The target was a DUF6941 family protein from Rhodococcus.

Target sequence: MIVTGAFLADDATAVNGKLYVWGGVLTSFTRPTPTAPSEITPMLVVLTQAEDGDTTGTVPIEIHGPDGNVQRGNLPVPEITRTGTRSGFFFARVSFHVPQDGRYSIVVGSVSIPVEIDTNTD

Starting binder sequence: MKIVPTFVAPKGWKLVEVTPELDEDGKPKRFILLLRNKKTGEEKTFEYEYPDPDVELEVIQEED

Predicted starting complex, target first:
């Protein structure tokens, strides 16, 4: 299975096999204070192309922080995404930590999504 | 990290049951989703792999 694209949004759904997205594309988040809970929960939309005889059940996700920390997980791929059409999509809400300001990278398969985190200063 | 994938039940089909299939250690290996056609009563199954305990599945219904 090939990941051909990925992006963050506020929400997503599917109607008649078509993707609908609200509040995308998200590229930055602002923390209210340096000591506030530092977790964000965007909708991750993943664009895919299935290969012949594709049995891929998961796609790896990594979140690389500005300090070199890496948060790791696996995105379950719906059966219909890998067996229905050659071009597809899936989406999942992902919660991860953003404890420092700076550039984070969300790596989904071979695709990298930059996310900028800053803090509101009074 | 918490991951909540979304399954959209196709138009005309309803989710009847979600059953875990367990591995040798008694942990969920995958979820089996049983759907029933609202008009005909035909049943179908779909699978989701369950790669770790932090994965939860959200199911929503496509509008008829």
């Amino acid at each position: 299975m090939i990941v051909t694209g990925a992006f963050l949004a506020d929400d997503a759904t599917a109607v008649n096999g078509k993707l609908y997205v609200w509040g995308g594309v998200l590229t930055s988040f602002t923390r209210p204070t340096p000591t506030a809970p530092s977790e964000i929960t965007p909708m991750l939309v993943v664009l895919t192309q299935a290969e012949d005889g594709d049995t891929t059940g998961t796609v790896p996700i990594e979140i690389h922080g500005p300090d070199g920390n890496v948060q790791r997980g696996n995105l379950p791929v719906p059966e219909i995404t890998r067996t229905g059409t050659r071009s597809g999509f899936f989406f999942a809400r992902v919660s991860f930590h953003v404890p420092q300001d700076g550039r984070y990278s969300i790596v989904v398969g071979s695709v990298s999504i930059p996310v900028e985190i800053d803090t509101n200063t009074d | 990290m918490k991951i909540v994938p979304t399954f959209v039940a196709p138009k005309g089909w309803k989710l009847v049951e979600v059953t875990p299939e367990l591995d040798e250690d008694g942990k969920p290996k995958r979820f089996i989703l049983l759907l029933r056609n609202k008009k005909t009563g035909e049943e179908k199954t779909f699978e989701y792999e369950y790669p770790d305990p932090d994965v939860e599945l959200e199911v929503i219904q496509e509008e008829d």

All structures and effects described here were computed, and binding was never measured.

## Trial 1: M1F

After M1F, the predicted interface was less stable than that of the starting design, which served as the initial reference. M1, in the binder's N-terminal loop, had packed against target I61, I63, Q71, R72 and V94. The variant could not be placed on the target with confidence, so its contacts were unknown. A flexible methionine may have suited this largely nonpolar patch better than a rigid ring. The substitution was discarded.

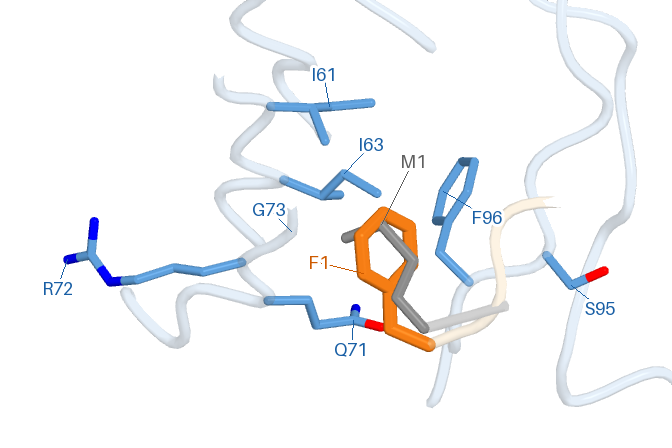
M1F with target I61, I63, Q71, R72, G73, S95 and F96, showing the old side chain in gray, the new one in orange and target residues in blue. Throughout, dashed lines are the polar contacts of just the one model drawn; the text counts only contacts that most of the models share.

## Trial 2: T6I

The predicted effect of T6I on affinity was beneficial. T6, in the binder's first strand, had rested against target F91 and shared a backbone hydrogen bond with it. Isoleucine preserved both interactions and also reached target M43. Like threonine, it is β-branched and suits a strand, but it is larger and lacks the hydroxyl, which probably made it a better partner for these hydrophobic residues. The variant became the reference.

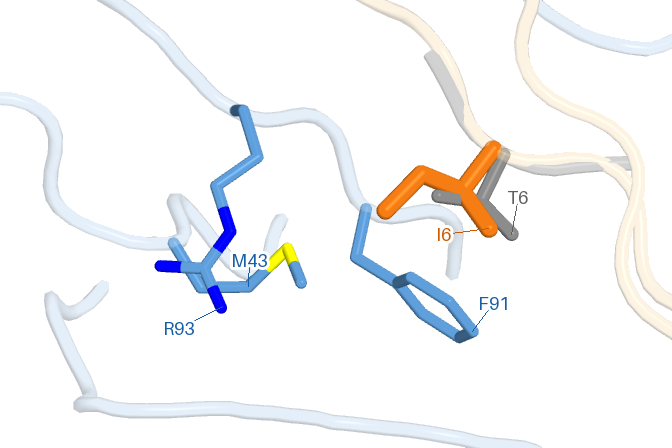
T6I with target M43, F91 and R93.

## Trial 3: Y50K

The Y50K variant gained affinity in the prediction. Position 50 lay in a binder loop, where neither tyrosine nor lysine made persistent contact with the target, so the contacts did not explain the gain. An indirect effect on the neighboring binder residues E49 and P51, which did meet the target, was one possibility. Y50K joined T6I in the reference.

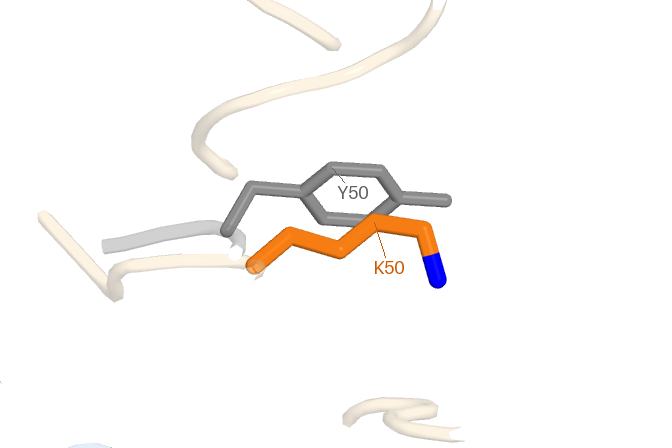
Y50K, with no target residue near enough to be drawn.

## Trial 4: V8Q

With V8Q, the binder was predicted to hold the target much less firmly. V8, in the first strand, had packed against target A14 and F91. Glutamine still touched A14 and formed hydrogen bonds to target T13 and the A14 backbone, but it lost F91. Polar groups give up bonds to water when they enter an interface, and the new bonds apparently did not compensate for the lost hydrophobic packing. Valine was retained.

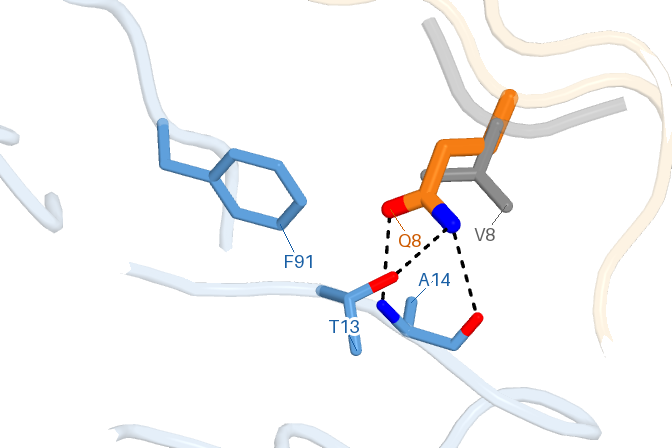
V8Q with target T13, A14 and F91.

## Trial 5: E49T

The modelled interface after E49T was less stable. E49, in the binder's fourth strand, had lain against target G57 and T58, whereas the shorter threonine reached only T58. Elsewhere, binder P51 gained contact with target P76, but binder E47 came close to target E79, which was also negatively charged. The reduced reach, the repulsion or both may have accounted for the decline. The reference was unchanged.

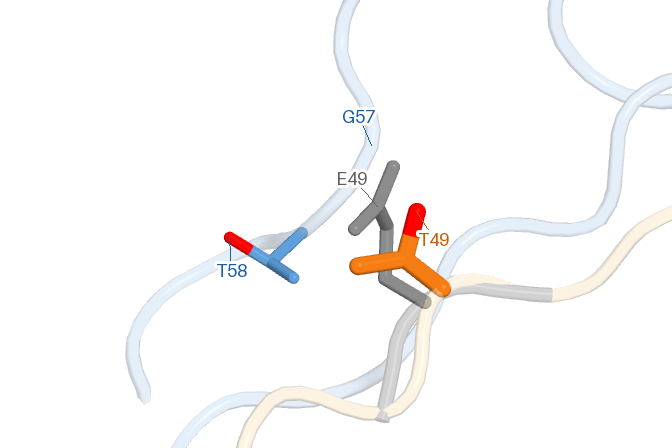
E49T with target G57 and T58.

## Trial 6: D52E

The computed effect of D52E on affinity was detrimental. Both the original aspartate and the longer glutamate, in a binder loop, only grazed target N74. Binder P51 gained contact with target P76, while binder V55 lost it. Because the charge was conserved, the extra methylene may have acted by shifting the loop, although the contacts did not establish a cause. Aspartate was kept.

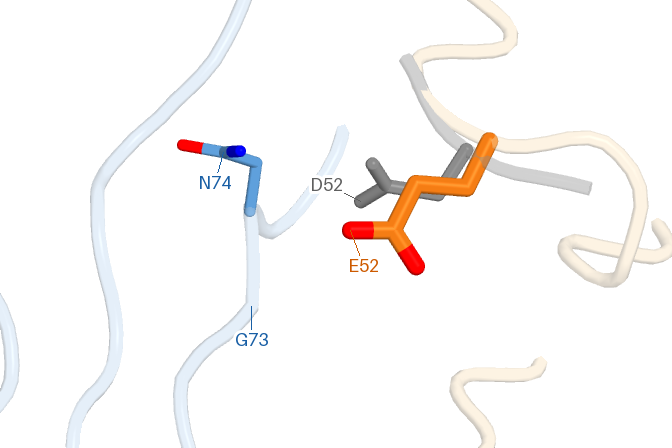
D52E with target G73 and N74.

## Trial 7: I3T

The I3T variant suffered a large loss of predicted affinity. I3, in the first strand, had packed against target G73, N74 and L75, and lay between binder K2 and V4, whose backbones bonded to target S95 and R93. With threonine, no reliable binding arrangement emerged. The smaller, polar side chain kept the β-branch but probably lacked the hydrophobic bulk needed to anchor the strand. I3T was not adopted.

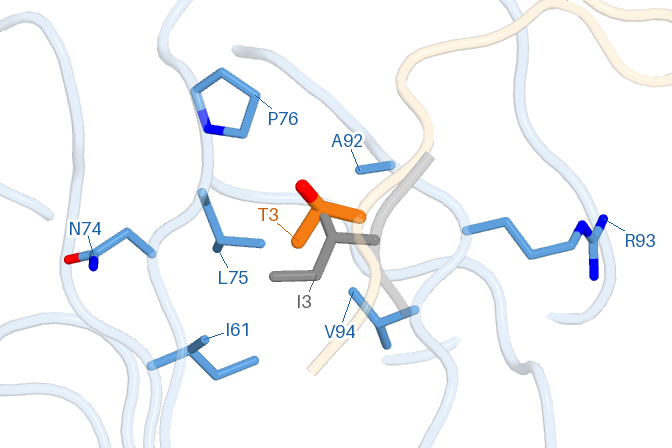
I3T with target I61, N74, L75, P76, A92, R93 and V94.

## Trial 8: P20V

With P20V, the modelled binder held the target more firmly. Neither residue at this position in the second strand engaged the target consistently, and the only change at the interface was that binder V8 lost contact with target A14. The contacts therefore gave no reason for the improvement. Valine restores the backbone NH that proline lacks and favors strands, so it may have helped the binder's own fold. P20V was carried forward.

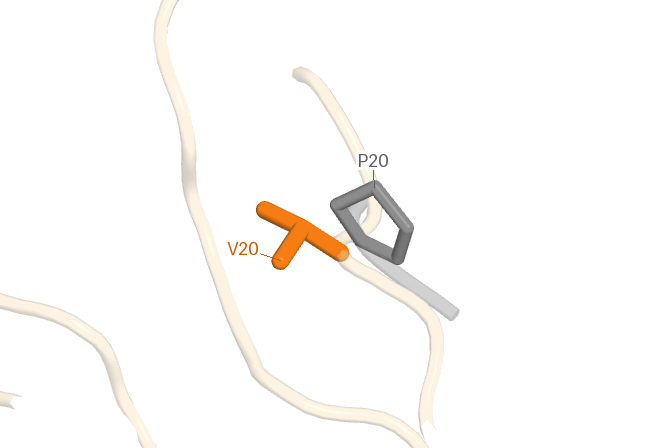
P20V, with no target residue close enough to be shown.

## Trial 9: D64N

The predicted interface was about as stable after D64N as before. The binder's C-terminal residue had no lasting contact with the target as either aspartate or asparagine, suggesting that its side-chain charge mattered little. The reference kept D64.

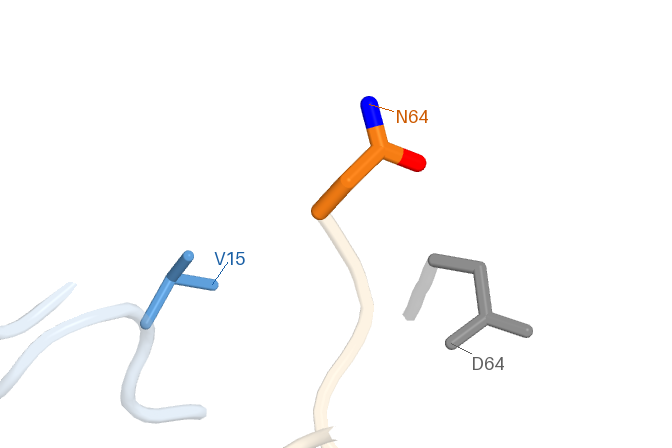
D64N with target V15.

## Trial 10: I6A

The expected effect of I6A on affinity was strongly detrimental. Alanine maintained the backbone hydrogen bond and some packing with target F91, but it no longer reached target M43. Binder V8 regained target A14 without rescuing the design. Together with trial 2, this suggested that backbone pairing was insufficient at position 6 and that a nonpolar side chain long enough to meet M43 was valuable. Isoleucine remained.

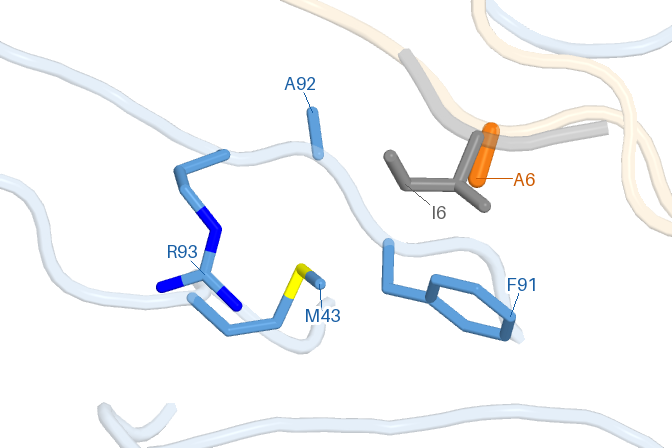
I6A with target M43, F91, A92 and R93.

## Trial 11: A9V

The A9V variant roughly kept its predicted affinity. Although position 9 followed V8 in the first strand, neither alanine nor valine settled against the target. The added hydrophobic bulk seemingly found no partner there, and the substitution was not taken forward.

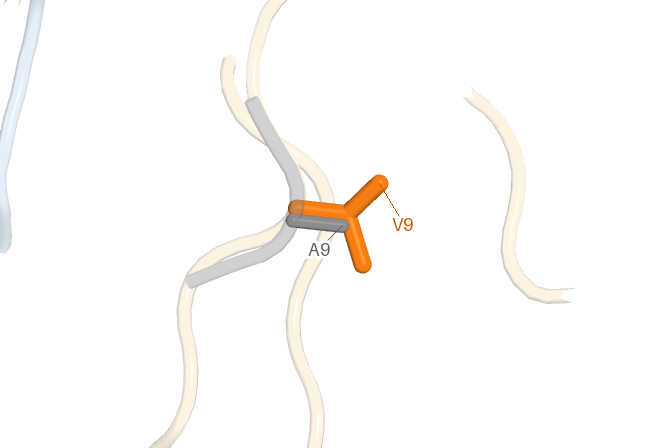
A9V, with no target residue within drawing range.

## Trial 12: M1F

With M1F, now tested alongside T6I, Y50K and P20V, the binder was again predicted to hold the target less firmly. This time the contacts could be compared. Phenylalanine retained target I61, I63, Q71 and R72 and added G73, S95 and F96, but lost V94. The ring may have spread across the surface without fitting toward V94 as methionine had, so a broader footprint was no advantage. Methionine was retained.

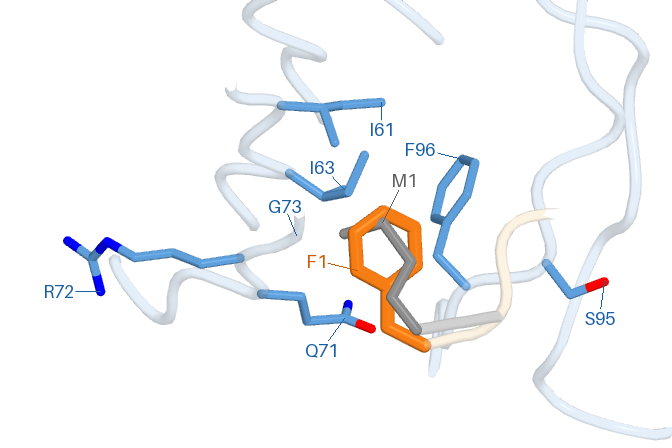
M1F with target I61, I63, Q71, R72, G73, S95 and F96.

## Trial 13: L33I

The computed interface after L33I was more stable. Position 33, in the binder's third strand, made no sustained contact with the target before or after the substitution, leaving the gain unexplained by contacts. Isoleucine matches leucine in size but has a higher strand propensity, and it may have steadied the binder's sheet. This variant became the reference.

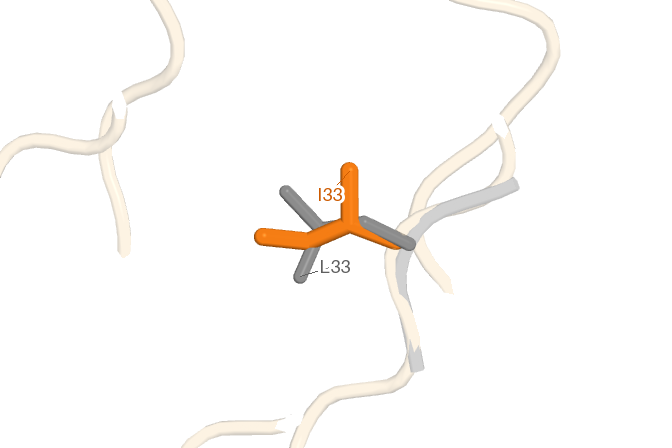
L33I, with no target residue near enough to appear.

## Trial 14: E49M

Essentially no effect on affinity was predicted for E49M. Methionine packed against target G57 and T58, just as glutamate had. Since an uncharged chain of similar length was tolerated and the shorter, branched threonine in trial 5 was not, reach appeared to matter more than charge at this position. The reference kept E49.

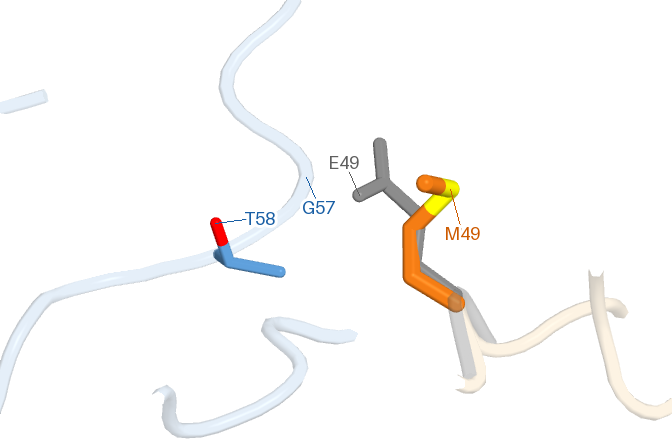
E49M with target G57 and T58.

## Trial 15: P5I

The P5I variant had about the same modelled affinity as the reference. P5, in the first strand, had rested on target P76. Isoleucine preserved that contact and added target F90, while binder I3 lost target G73 and N74. These changes may have offset each other. Proline thus seemed replaceable, but it stayed in the reference.

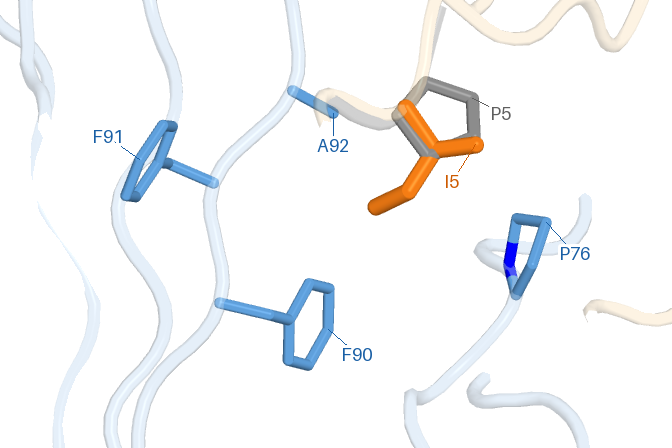
P5I with target P76, F90, F91 and A92.

## Trial 16: P5W

With P5W, the binder's predicted hold on the target was far weaker. Tryptophan kept the packing on target P76, added target P78 and formed a hydrogen bond to the P76 backbone. However, binder Y48 lost P76, and binder I3 lost target G73 and N74. The same I3 losses had been tolerated with P5I, so the likelier cause was crowding by the large indole, which may have displaced Y48. The substitution was discarded.

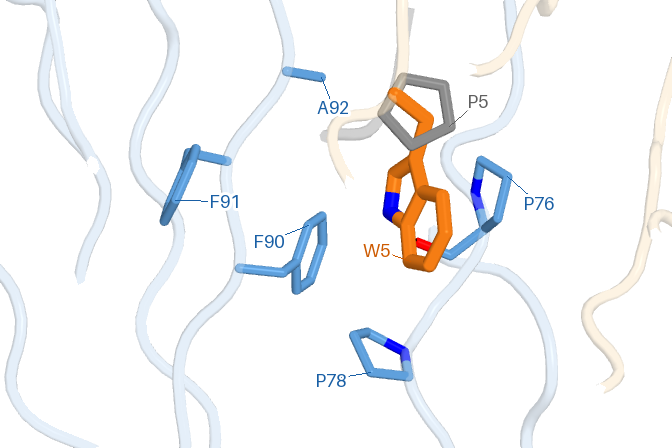
P5W with target P76, P78, F90, F91 and A92.

## Final design and target preferences

The best design was the reference established in trial 13, carrying T6I, P20V, L33I and Y50K. Its interface was predicted with confidence, and its computed binding was much better than that of the starting design.

Final binder sequence: MKIVPIFVAPKGWKLVEVTVELDEDGKPKRFIILLRNKKTGEEKTFEYEKPDPDVELEVIQEED

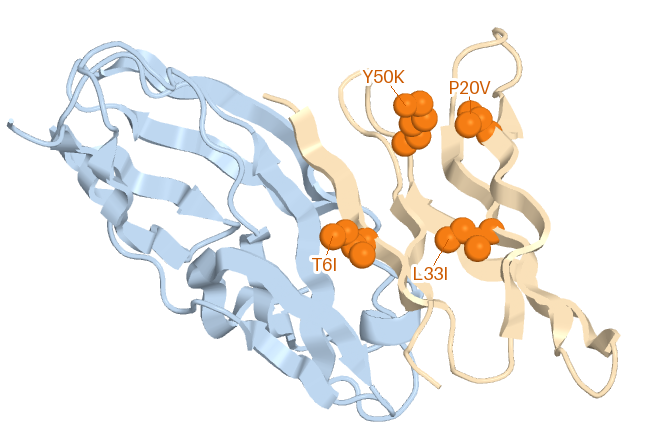
The whole final complex, with the target in pale blue, the binder in pale orange and side chains that differ from the start as orange spheres.

The predictions favored a binder strand paired with the target's backbone, with binder K2, V4 and I6 bonded to target S95, R93 and F91, respectively. Nonpolar side chains of suitable size supported this pairing. Methionine was preferred at binder position 1, against target I61, I63 and V94, and isoleucine at position 3, against target G73, N74, L75 and V94. Position 6 favored isoleucine, which met target M43 and F91, and position 8 favored valine, also against F91. Position 5 accepted a moderately sized nonpolar residue, proline or isoleucine, beside target P76.

Beyond this strand, binder position 49 favored a long, unbranched side chain that reached target G57 and T58, whether charged or neutral. Binder Y48, P51 and V55 gathered around target P76, and binder E62 contacted target V15 and the N16 backbone, but these residues were never varied. Away from the target, the predictions preferred V20 and I33 in the binder's strands and K50 in a loop, presumably for indirect reasons.

The predictions disfavored aromatic bulk at binder positions 1 and 5, polar residues at 3 and 8, shorter side chains at 6 and 49, and lengthening D52 to glutamate. Additional hydrogen bonds or wider contact brought no predicted benefit where they came at the expense of existing hydrophobic packing.